A methionine sits on a strand of DNA endonuclease V from Synechococcus phage S-CAM3, its flexible, greasy side chain flanked by an aspartate and an isoleucine. The surface around it is the target of a 63-residue minibinder.

The target sequence: MQIIDNFMPQDWHRQLCENVIDNPYFPWFDNKVLLAETAVEKRHNQHFCHLLYKEREVQSQNFPFFVPLFEKLNVDMIYRSQLNLTTCTSEIREFGYHIDNPLENDYMKYCKTAVYYINTCDGYTGFKDGRKVESVANRLCIFSSDLMHTSTTTTSERSRYVININYFGGELAQR

The starting binder: MRYRGRELTKAEAFVVISQLYAEFVDEGVIEDFPELKEVIEKHGGDLYEAELELIRRREEMRQ

This is the structural model for those sequences.
């Protein structure tokens, strides 16, 4: 697992916020595929997305804006990417531990997941071993796609925004 | 980089390269990204010519 703060240039991050968060015309779609085990979890599991890339196809006119992020991440092949929006709740809710994509082929075991945190809030990415990666604006977290993880709601902001990237690529330099 | 005589934008080239890698690694024609890079460089950055070579490799494997 690798965590990098201030990952993108500040101008890029500012433009991202203007285009996505501060843009009332940015399209969000209800995610009808939710990972929840109980009916109570499903009621609290409101999740919106904006697809960038799926099934070897570009899904959004906004895709070109994100290419600099993928290049800095050393993406060789993008498998799937989307922006996620979760709403504010009265207490932190975890959506449930999962892996993003089933291991269908031998090469999928080399798939990486990156989460880029758009805004700072008290939500996080949680792992089975108890680690939590807090949402900090312009932070990047990289982990193997075979690690079970959960996303959360927030209590400190109106919404939590992240970019999820499933990809194959080179390693980033470690400190 | 080019595709069928047209210079691609960075975003277009990124997508085409990703699509080539996904298709031909899935079919076992190439093993990794450095191999794909070598094919692209062999063809002077022409992604269509690189695709044609990968198609030829796939045909030979099916025989």
């Amino acid at each position: 697992m690798q965590i990098i703060d201030n990952f993108m240039p500040q101008d890029w991050h500012r433009q991202l916020c203007e285009n996505v968060i501060d843009n009332p015309y940015f399209p969000w779609f209800d995610n009808k595929v939710l990972l929840a085990e109980t009916a109570v979890e499903k009621r609290h599991n409101q999740h919106f997305c904006h697809l960038l890339y799926k099934e070897r196809e570009v899904q959004s006119q906004n895709f070109p804006f994100f290419v600099p992020l993928f290049e800095k991440l050393n993406v060789d092949m993008i498998y799937r990417s989307q922006l996620n929006l979760t709403t504010c709740t009265s207490e932190i809710r975890e959506f449930g531990y999962h892996i993003d994509n089933p291991l269908e082929n031998d090469y999928m075991k080399y798939c990486k997941t990156a989460v880029y945190y758009i805004n700072t809030c008290d939500g996080y990415t949680g792992f089975k071993d108890g680690r939590k990666v807090e949402s900090v604006a312009n932070r990047l977290c990289i982990f193997s796609s075979d690690l079970m993880h959960t996303s959360t709601t927030t209590t400190s902001e109106r919404s939590r925004y992240v970019i999820n990237i499933n990809y194959f690529g080179g390693e980033l330099a470690q400190r | 980089m080019r595709y069928r005589g047209r210079e691609l934008t960075k975003a277009e080239a990124f997508v085409v390269i990703s699509q080539l890698y996904a298709e031909f690694v899935d079919e076992g024609v190439i093993e990794d990204f450095p191999e794909l890079k070598e094919v692209i460089e062999k063809h002077g950055g022409d992604l269509y010519e690189a695709e044609l070579e990968l198609i030829r490799r796939r045909e030979e494997m099916r025989q």

All structures here are predicted, and the changes in binding come from a computational model's assessment of them, with nothing measured.

That methionine is the target's Met77, and at the start the binder's first helix meets it with Ser18, Tyr21 and Ala22. Each mutant is built on, and compared with, the best design so far, which we'll call the reference.

The first mutant changes valine 25 to lysine, where the binder's first helix rests against the target's Tyr107. Next to the reference, it is predicted to bind worse. The lysine finds no lasting partner, and the salt bridge from binder Lys10 to target Glu71 disappears. A compact hydrophobic group probably suits the tyrosine ring better than a long, charged one.

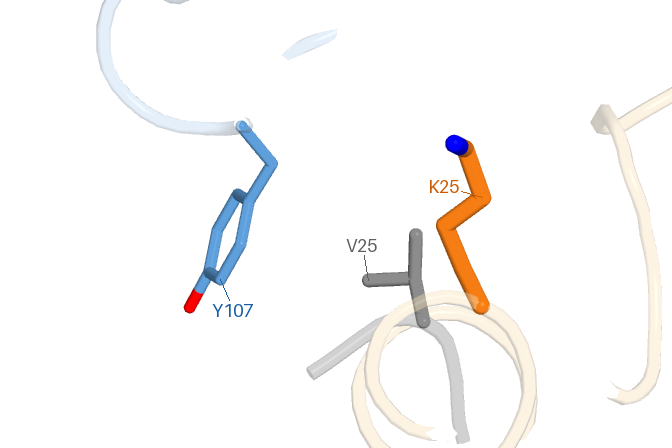
Valine 25 to lysine near target Tyr107, with the old side chain in gray, the new one in orange and target residues in blue. Each close-up shows one of several predicted models, with close polar atoms joined by dashes; only those that persist from model to model count as bonds in the text.

On the same helix, changing glutamine 19 to glutamate replaces a residue that hydrogen-bonds to the backbone of target Arg56. The computed outcome is a more stable complex, and this becomes the reference. The glutamate only grazes Arg56, but the binder shifts: its Phe33 reaches target Phe168, and its Lys37 forms a salt bridge with target Asp76. The gain may owe more to this new seating than to attraction to the arginine.

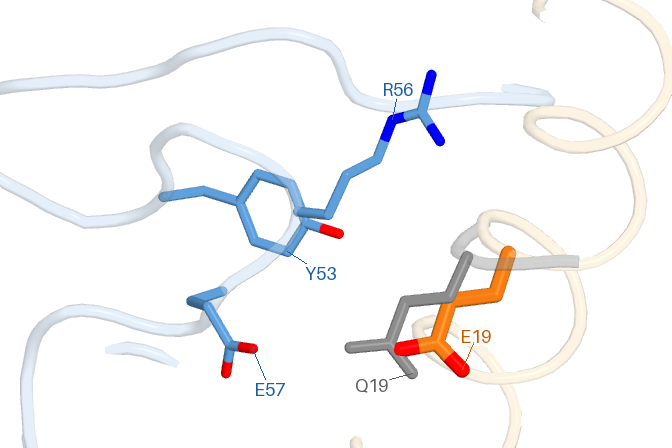
Glutamine 19 to glutamate, with the target's Tyr53, Arg56 and Glu57.

Next comes isoleucine 30 to valine, at a binder loop position with no regular contact with the target. This change greatly weakens predicted binding, and the model can no longer place the binder reliably. Contacts don't explain it, though the isoleucine might support the binder's own shape.

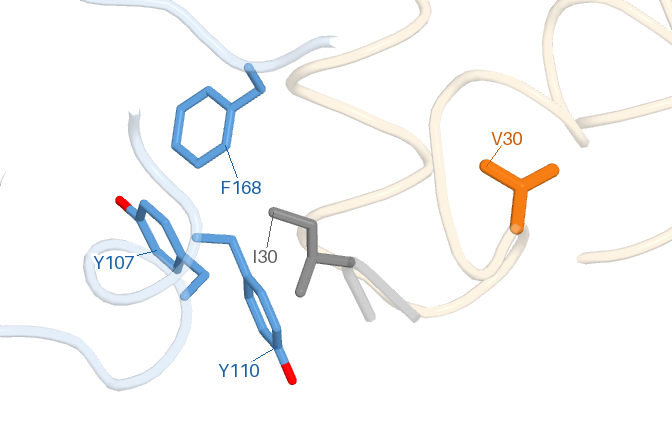
Isoleucine 30 to valine, laid onto the earlier pose near target Tyr107, Tyr110 and Phe168.

One mutant pairs phenylalanine 14 to tyrosine with aspartate 32 to asparagine. The binder's Phe14, on the first helix, nestles among target Phe63, Phe70, Val75 and Ile78, while its loop residue Asp32 has no stable partner. If both changes are made, binding is expected to be better, and both carry forward.

Tyr14 keeps those hydrophobic neighbors, adds target Asp76 and makes a backbone hydrogen bond to target Tyr53. The binder's Asn32 settles against target Tyr110. Either change could be responsible, since neither is tested alone.

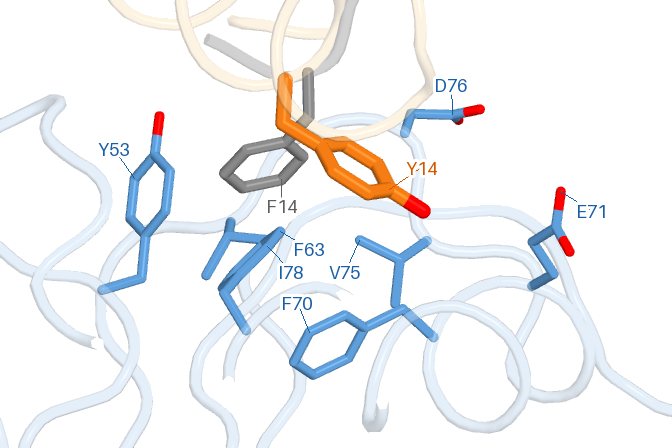
Phenylalanine 14 to tyrosine among target Tyr53, Phe63, Phe70 and Ile78, with the old binder laid onto the new pose.

Changing tyrosine 21 to asparagine alters a first-helix residue that now touches target Met77, Asp106 and Phe168 and hydrogen-bonds to Asp106. What this does to modelled binding is weaken it sharply. The asparagine bonds to the backbone of target Asp76 instead, and the binder moves. A small polar group apparently cannot replace a ring lying against the methionine.

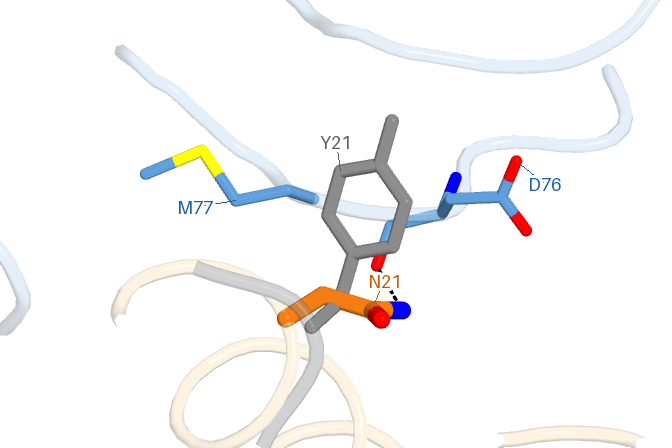
Tyrosine 21 to asparagine beside target Asp76 and Met77, with the old binder laid onto the new pose.

In the current reference, binder Glu19 leans on target Arg56, and the next change is glutamate 19 to tyrosine. Compared with the reference, this mutant is predicted to bind about equally well, so glutamate stays. The tyrosine only brushes the arginine, and the tie suggests that a negative charge is not essential here.

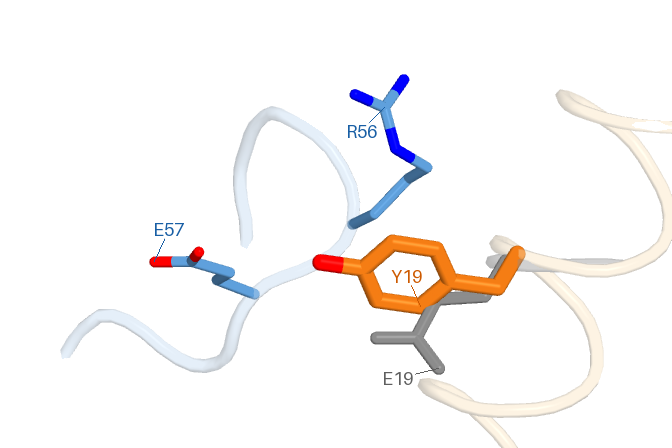
Glutamate 19 to tyrosine, with target Arg56 and Glu57.

On the binder's second helix, Phe33 lies against target Asp76, Met77 and Phe168 and makes a backbone hydrogen bond to target Asp106. The predicted outcome of changing phenylalanine 33 to isoleucine is a much less stable complex. Isoleucine still reaches Met77 and Phe168 but loses both aspartates, and binder Pro34 comes away from target Tyr110. A branched side chain seems a poor substitute for a broad, flat ring.

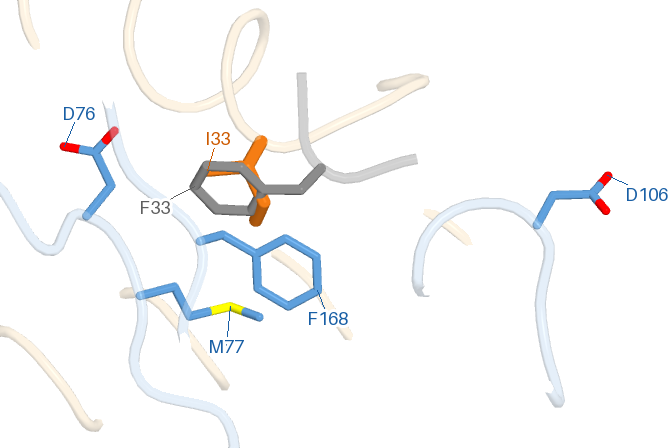
Phenylalanine 33 to isoleucine, with target Asp76, Met77, Asp106 and Phe168.

Back in the binder's loop, asparagine 32 to serine shortens a residue touching target Tyr110. The change leaves computed binding about as it is and is not adopted. Serine touches the same tyrosine, so either small, neutral polar residue appears to serve.

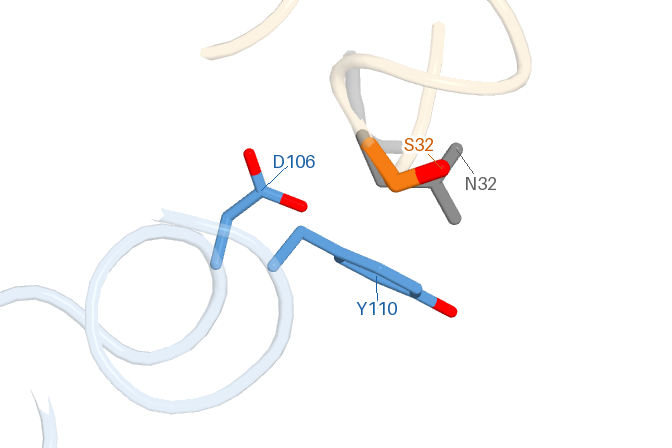
Asparagine 32 to serine near target Asp106 and Tyr110.

Isoleucine 17 to serine and phenylalanine 33 to glutamate arrive together, one on each of these helices. Both original residues touch target Met77, with the phenylalanine also covering Asp76 and Phe168. If both are replaced, binding is expected to be far poorer.

Binder Ser17 hydrogen-bonds to the backbone of target Asp76, while Glu33 keeps the ring's packing partners but brings a negative charge close to that same aspartate. The binder shifts too. Charge repulsion and lost hydrophobic cover are both plausible causes, and this mutant cannot separate them.

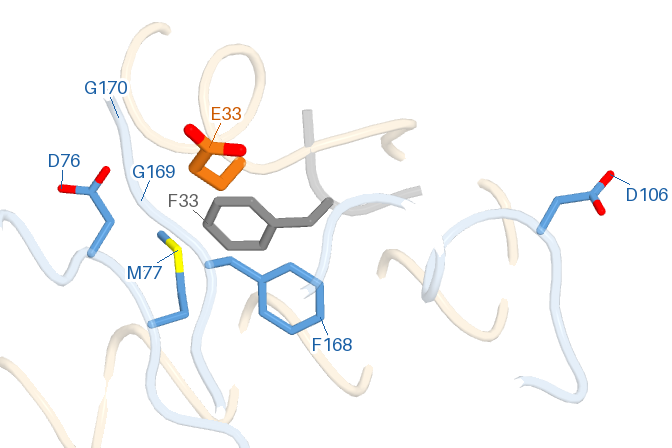
Phenylalanine 33 to glutamate, with target residues including Asp76, Met77 and Phe168.

Alanine 11 to proline falls early in the binder's first helix, where the alanine touches target Phe63. Its effect on predicted binding is to leave it much the same, and alanine stays. Proline keeps that contact and adds target Val67. It is probably tolerated because a helix's first turn has little need for the backbone NH that proline lacks.

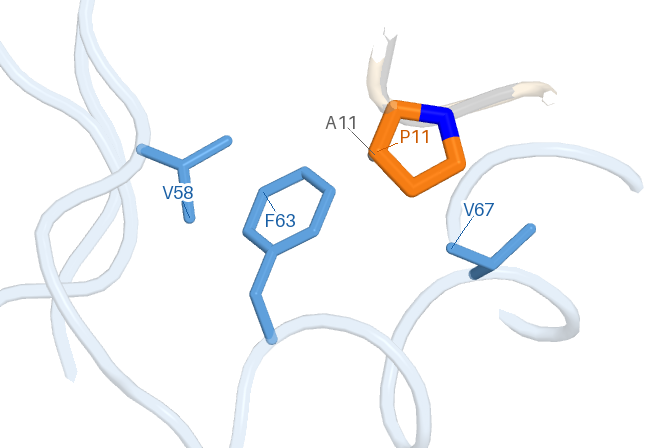
Alanine 11 to proline beside target Val58, Phe63 and Val67.

Midway along that helix, serine 18 to glutamine replaces a residue that hydrogen-bonds to target Tyr53 and sits against target Arg56. Next to the reference, the mutant is predicted to bind far worse. Glutamine bonds to the target backbone at Asp76 and Ile78, but the binder is displaced and its Tyr14 loses the bond to Tyr53. The longer side chain may not fit the original arrangement.

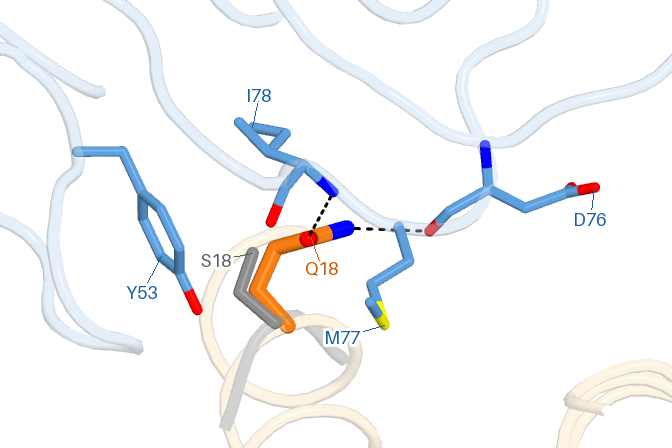
Serine 18 to glutamine near target Tyr53, Asp76, Met77 and Ile78, with the old binder laid onto the new pose.

Tyrosine 14 to tryptophan enlarges the binder's ring in the patch around target Phe63, Phe70 and Ile78. The modelled outcome is a less stable complex. Tryptophan reaches target Val67 and Glu71 and bonds to the Val75 backbone, but gives up the Tyr53 bond, while binder Lys10 loses Val67. Its bulk may win contacts at the expense of existing ones.

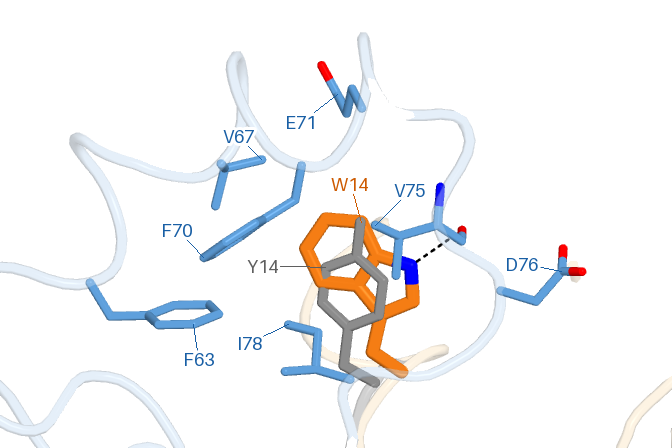
Tyrosine 14 to tryptophan among target residues including Phe63, Val67, Phe70 and Val75.

Phenylalanine 33 to glycine removes the binder side chain that spans target Asp76, Met77 and Phe168. This change weakens predicted binding severely. Glycine holds no lasting contact and the binder repositions, presumably because nothing fills the ring's space. Glycine's flexibility could also loosen the second helix.

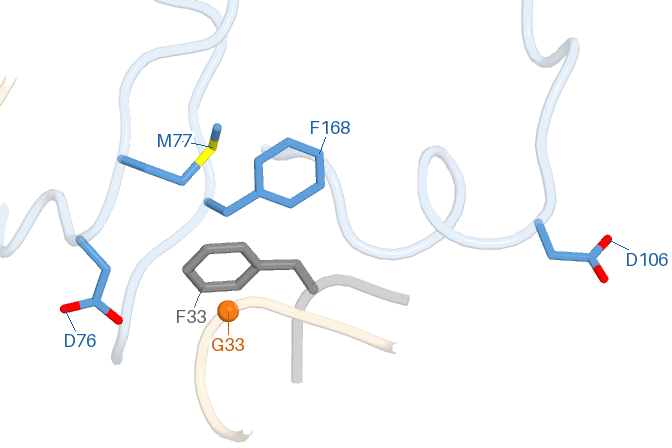
Phenylalanine 33 to glycine, with target Asp76, Met77, Asp106 and Phe168.

Facing the same target residues, phenylalanine 33 to leucine offers a sizeable hydrophobic side chain that suits helices. If this change is made, binding is expected to be much poorer. Leucine keeps target Asp76 and Phe168 but misses Met77. Taken with the other replacements, this suggests that the site needs the ring's shape and reach as well as its greasiness.

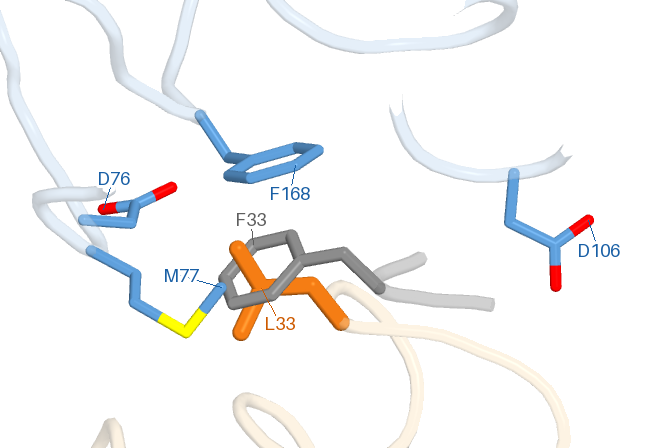
Phenylalanine 33 to leucine beside target Asp76, Met77, Asp106 and Phe168.

Tyrosine 14 to asparagine puts a small amide where the binder's ring meets target Phe63, Phe70, Val75, Asp76 and Ile78. What it does to computed binding is leave it roughly as is, so tyrosine remains. Asparagine hydrogen-bonds to target Tyr53 and the Ile78 backbone and touches Met77, while binder Glu19 gains a salt bridge with target Arg56. These polar links plausibly make up for the lost aromatic packing.

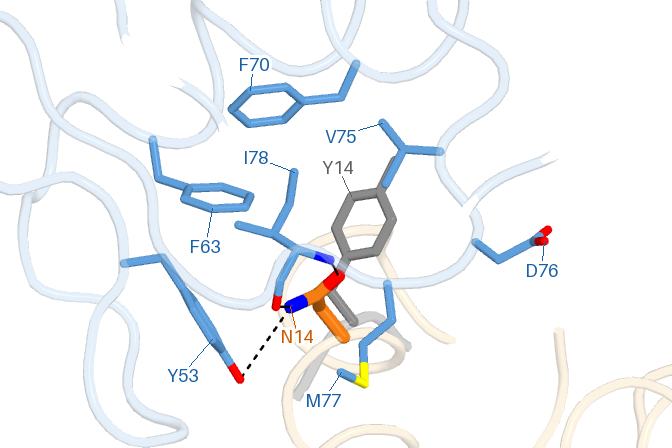
Tyrosine 14 to asparagine, with target residues including Tyr53, Phe63, Met77 and Ile78.

Tyrosine 21 to phenylalanine takes the hydroxyl off a binder residue that hydrogen-bonds to target Asp106 and touches Met77 and Phe168. Set beside the reference, this mutant is predicted to bind better, and it takes over as the reference. The ring stays on Met77 and now meets target Tyr107, as does binder Val25. Given the asparagine result, the ring seems to be what counts here, and the Asp106 bond looks dispensable.

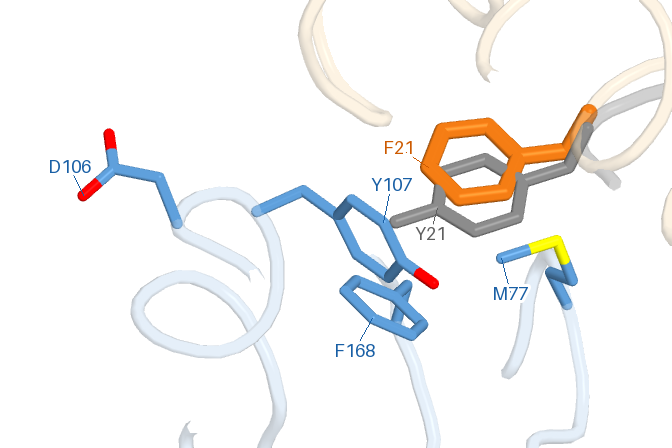
Tyrosine 21 to phenylalanine among target Met77, Asp106, Tyr107 and Phe168.

One step along the helix, alanine 22 to isoleucine adds bulk where the binder touches target Arg56. The predicted outcome is a complex of similar stability, and alanine is retained. Isoleucine meets the same arginine, so there seems to be room for extra carbons but little for them to do.

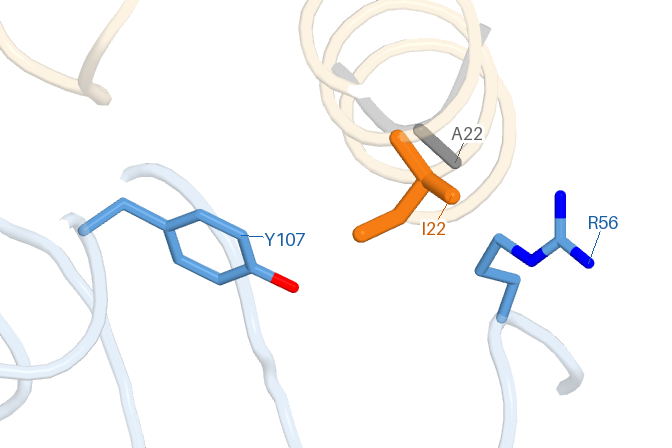
Alanine 22 to isoleucine near target Arg56 and Tyr107.

Serine 18 to proline revisits the binder residue that contacts target Tyr53 and Arg56. This change greatly weakens modelled binding. Proline touches target Arg56 and Met77 but cannot supply the Tyr53 hydrogen bond, and binder Val15 loses Tyr53 too. Glutamine also gives up that bond, which points to its importance, and a mid-helix proline may distort the backbone besides.

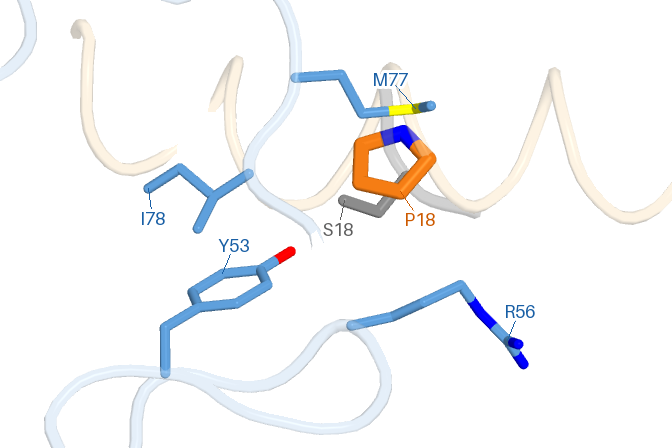
Serine 18 to proline, with target Tyr53, Arg56, Met77 and Ile78.

Lysine 10 to arginine keeps a positive charge where the binder's first helix lies against target Val67 and Glu71. With this change, binding is expected to be comparable, and lysine stays. Arginine holds Val67 and swaps Glu71 for a hydrogen bond to the target's Val75 backbone, apparently an even trade.

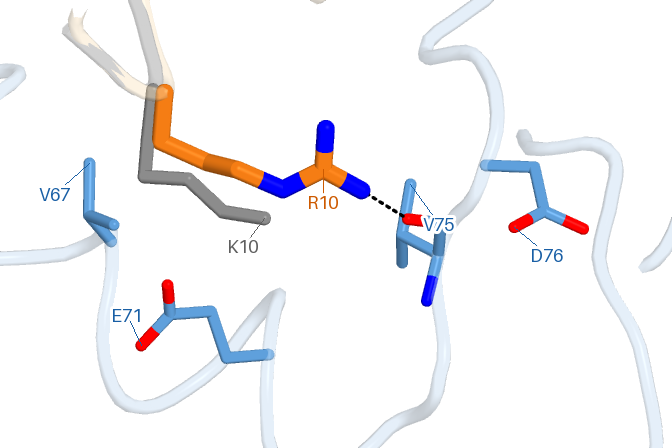
Lysine 10 to arginine beside target Val67, Glu71, Val75 and Asp76.

The best design overall carries glutamine 19 to glutamate, phenylalanine 14 to tyrosine, aspartate 32 to asparagine and tyrosine 21 to phenylalanine. It is predicted to bind far better than the starting binder, with a confidently modelled interface.

Its sequence: MRYRGRELTKAEAYVVISELFAEFVDEGVIENFPELKEVIEKHGGDLYEAELELIRRREEMRQ

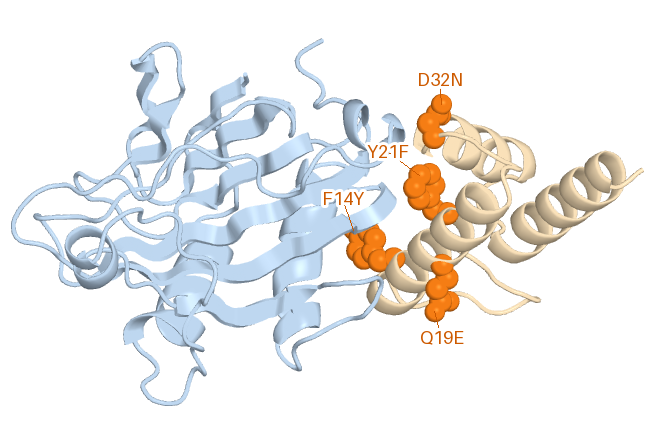
The final complex, with the target in pale blue, the binder in pale orange and side chains that differ from the start as orange spheres.

For this target, the predictions favor aromatic rings around Met77: binder Phe21 reaching toward target Tyr107, and binder Phe33 spanning target Asp76 and Phe168. They also favor a small hydrogen-bonding serine at binder position 18, facing target Tyr53, along with valine at 25 and isoleucine in the loop at 30. Binder position 14 accepts tyrosine or asparagine, both of which keep a bond to Tyr53, while positions 10, 11, 19, 22 and 32 each tolerate an alternative.

The models weigh against tryptophan at binder position 14, glutamine or proline at 18 and lysine at 25. Above all, they favor keeping the rings at 21 and 33, and at 33 even leucine or isoleucine falls well short.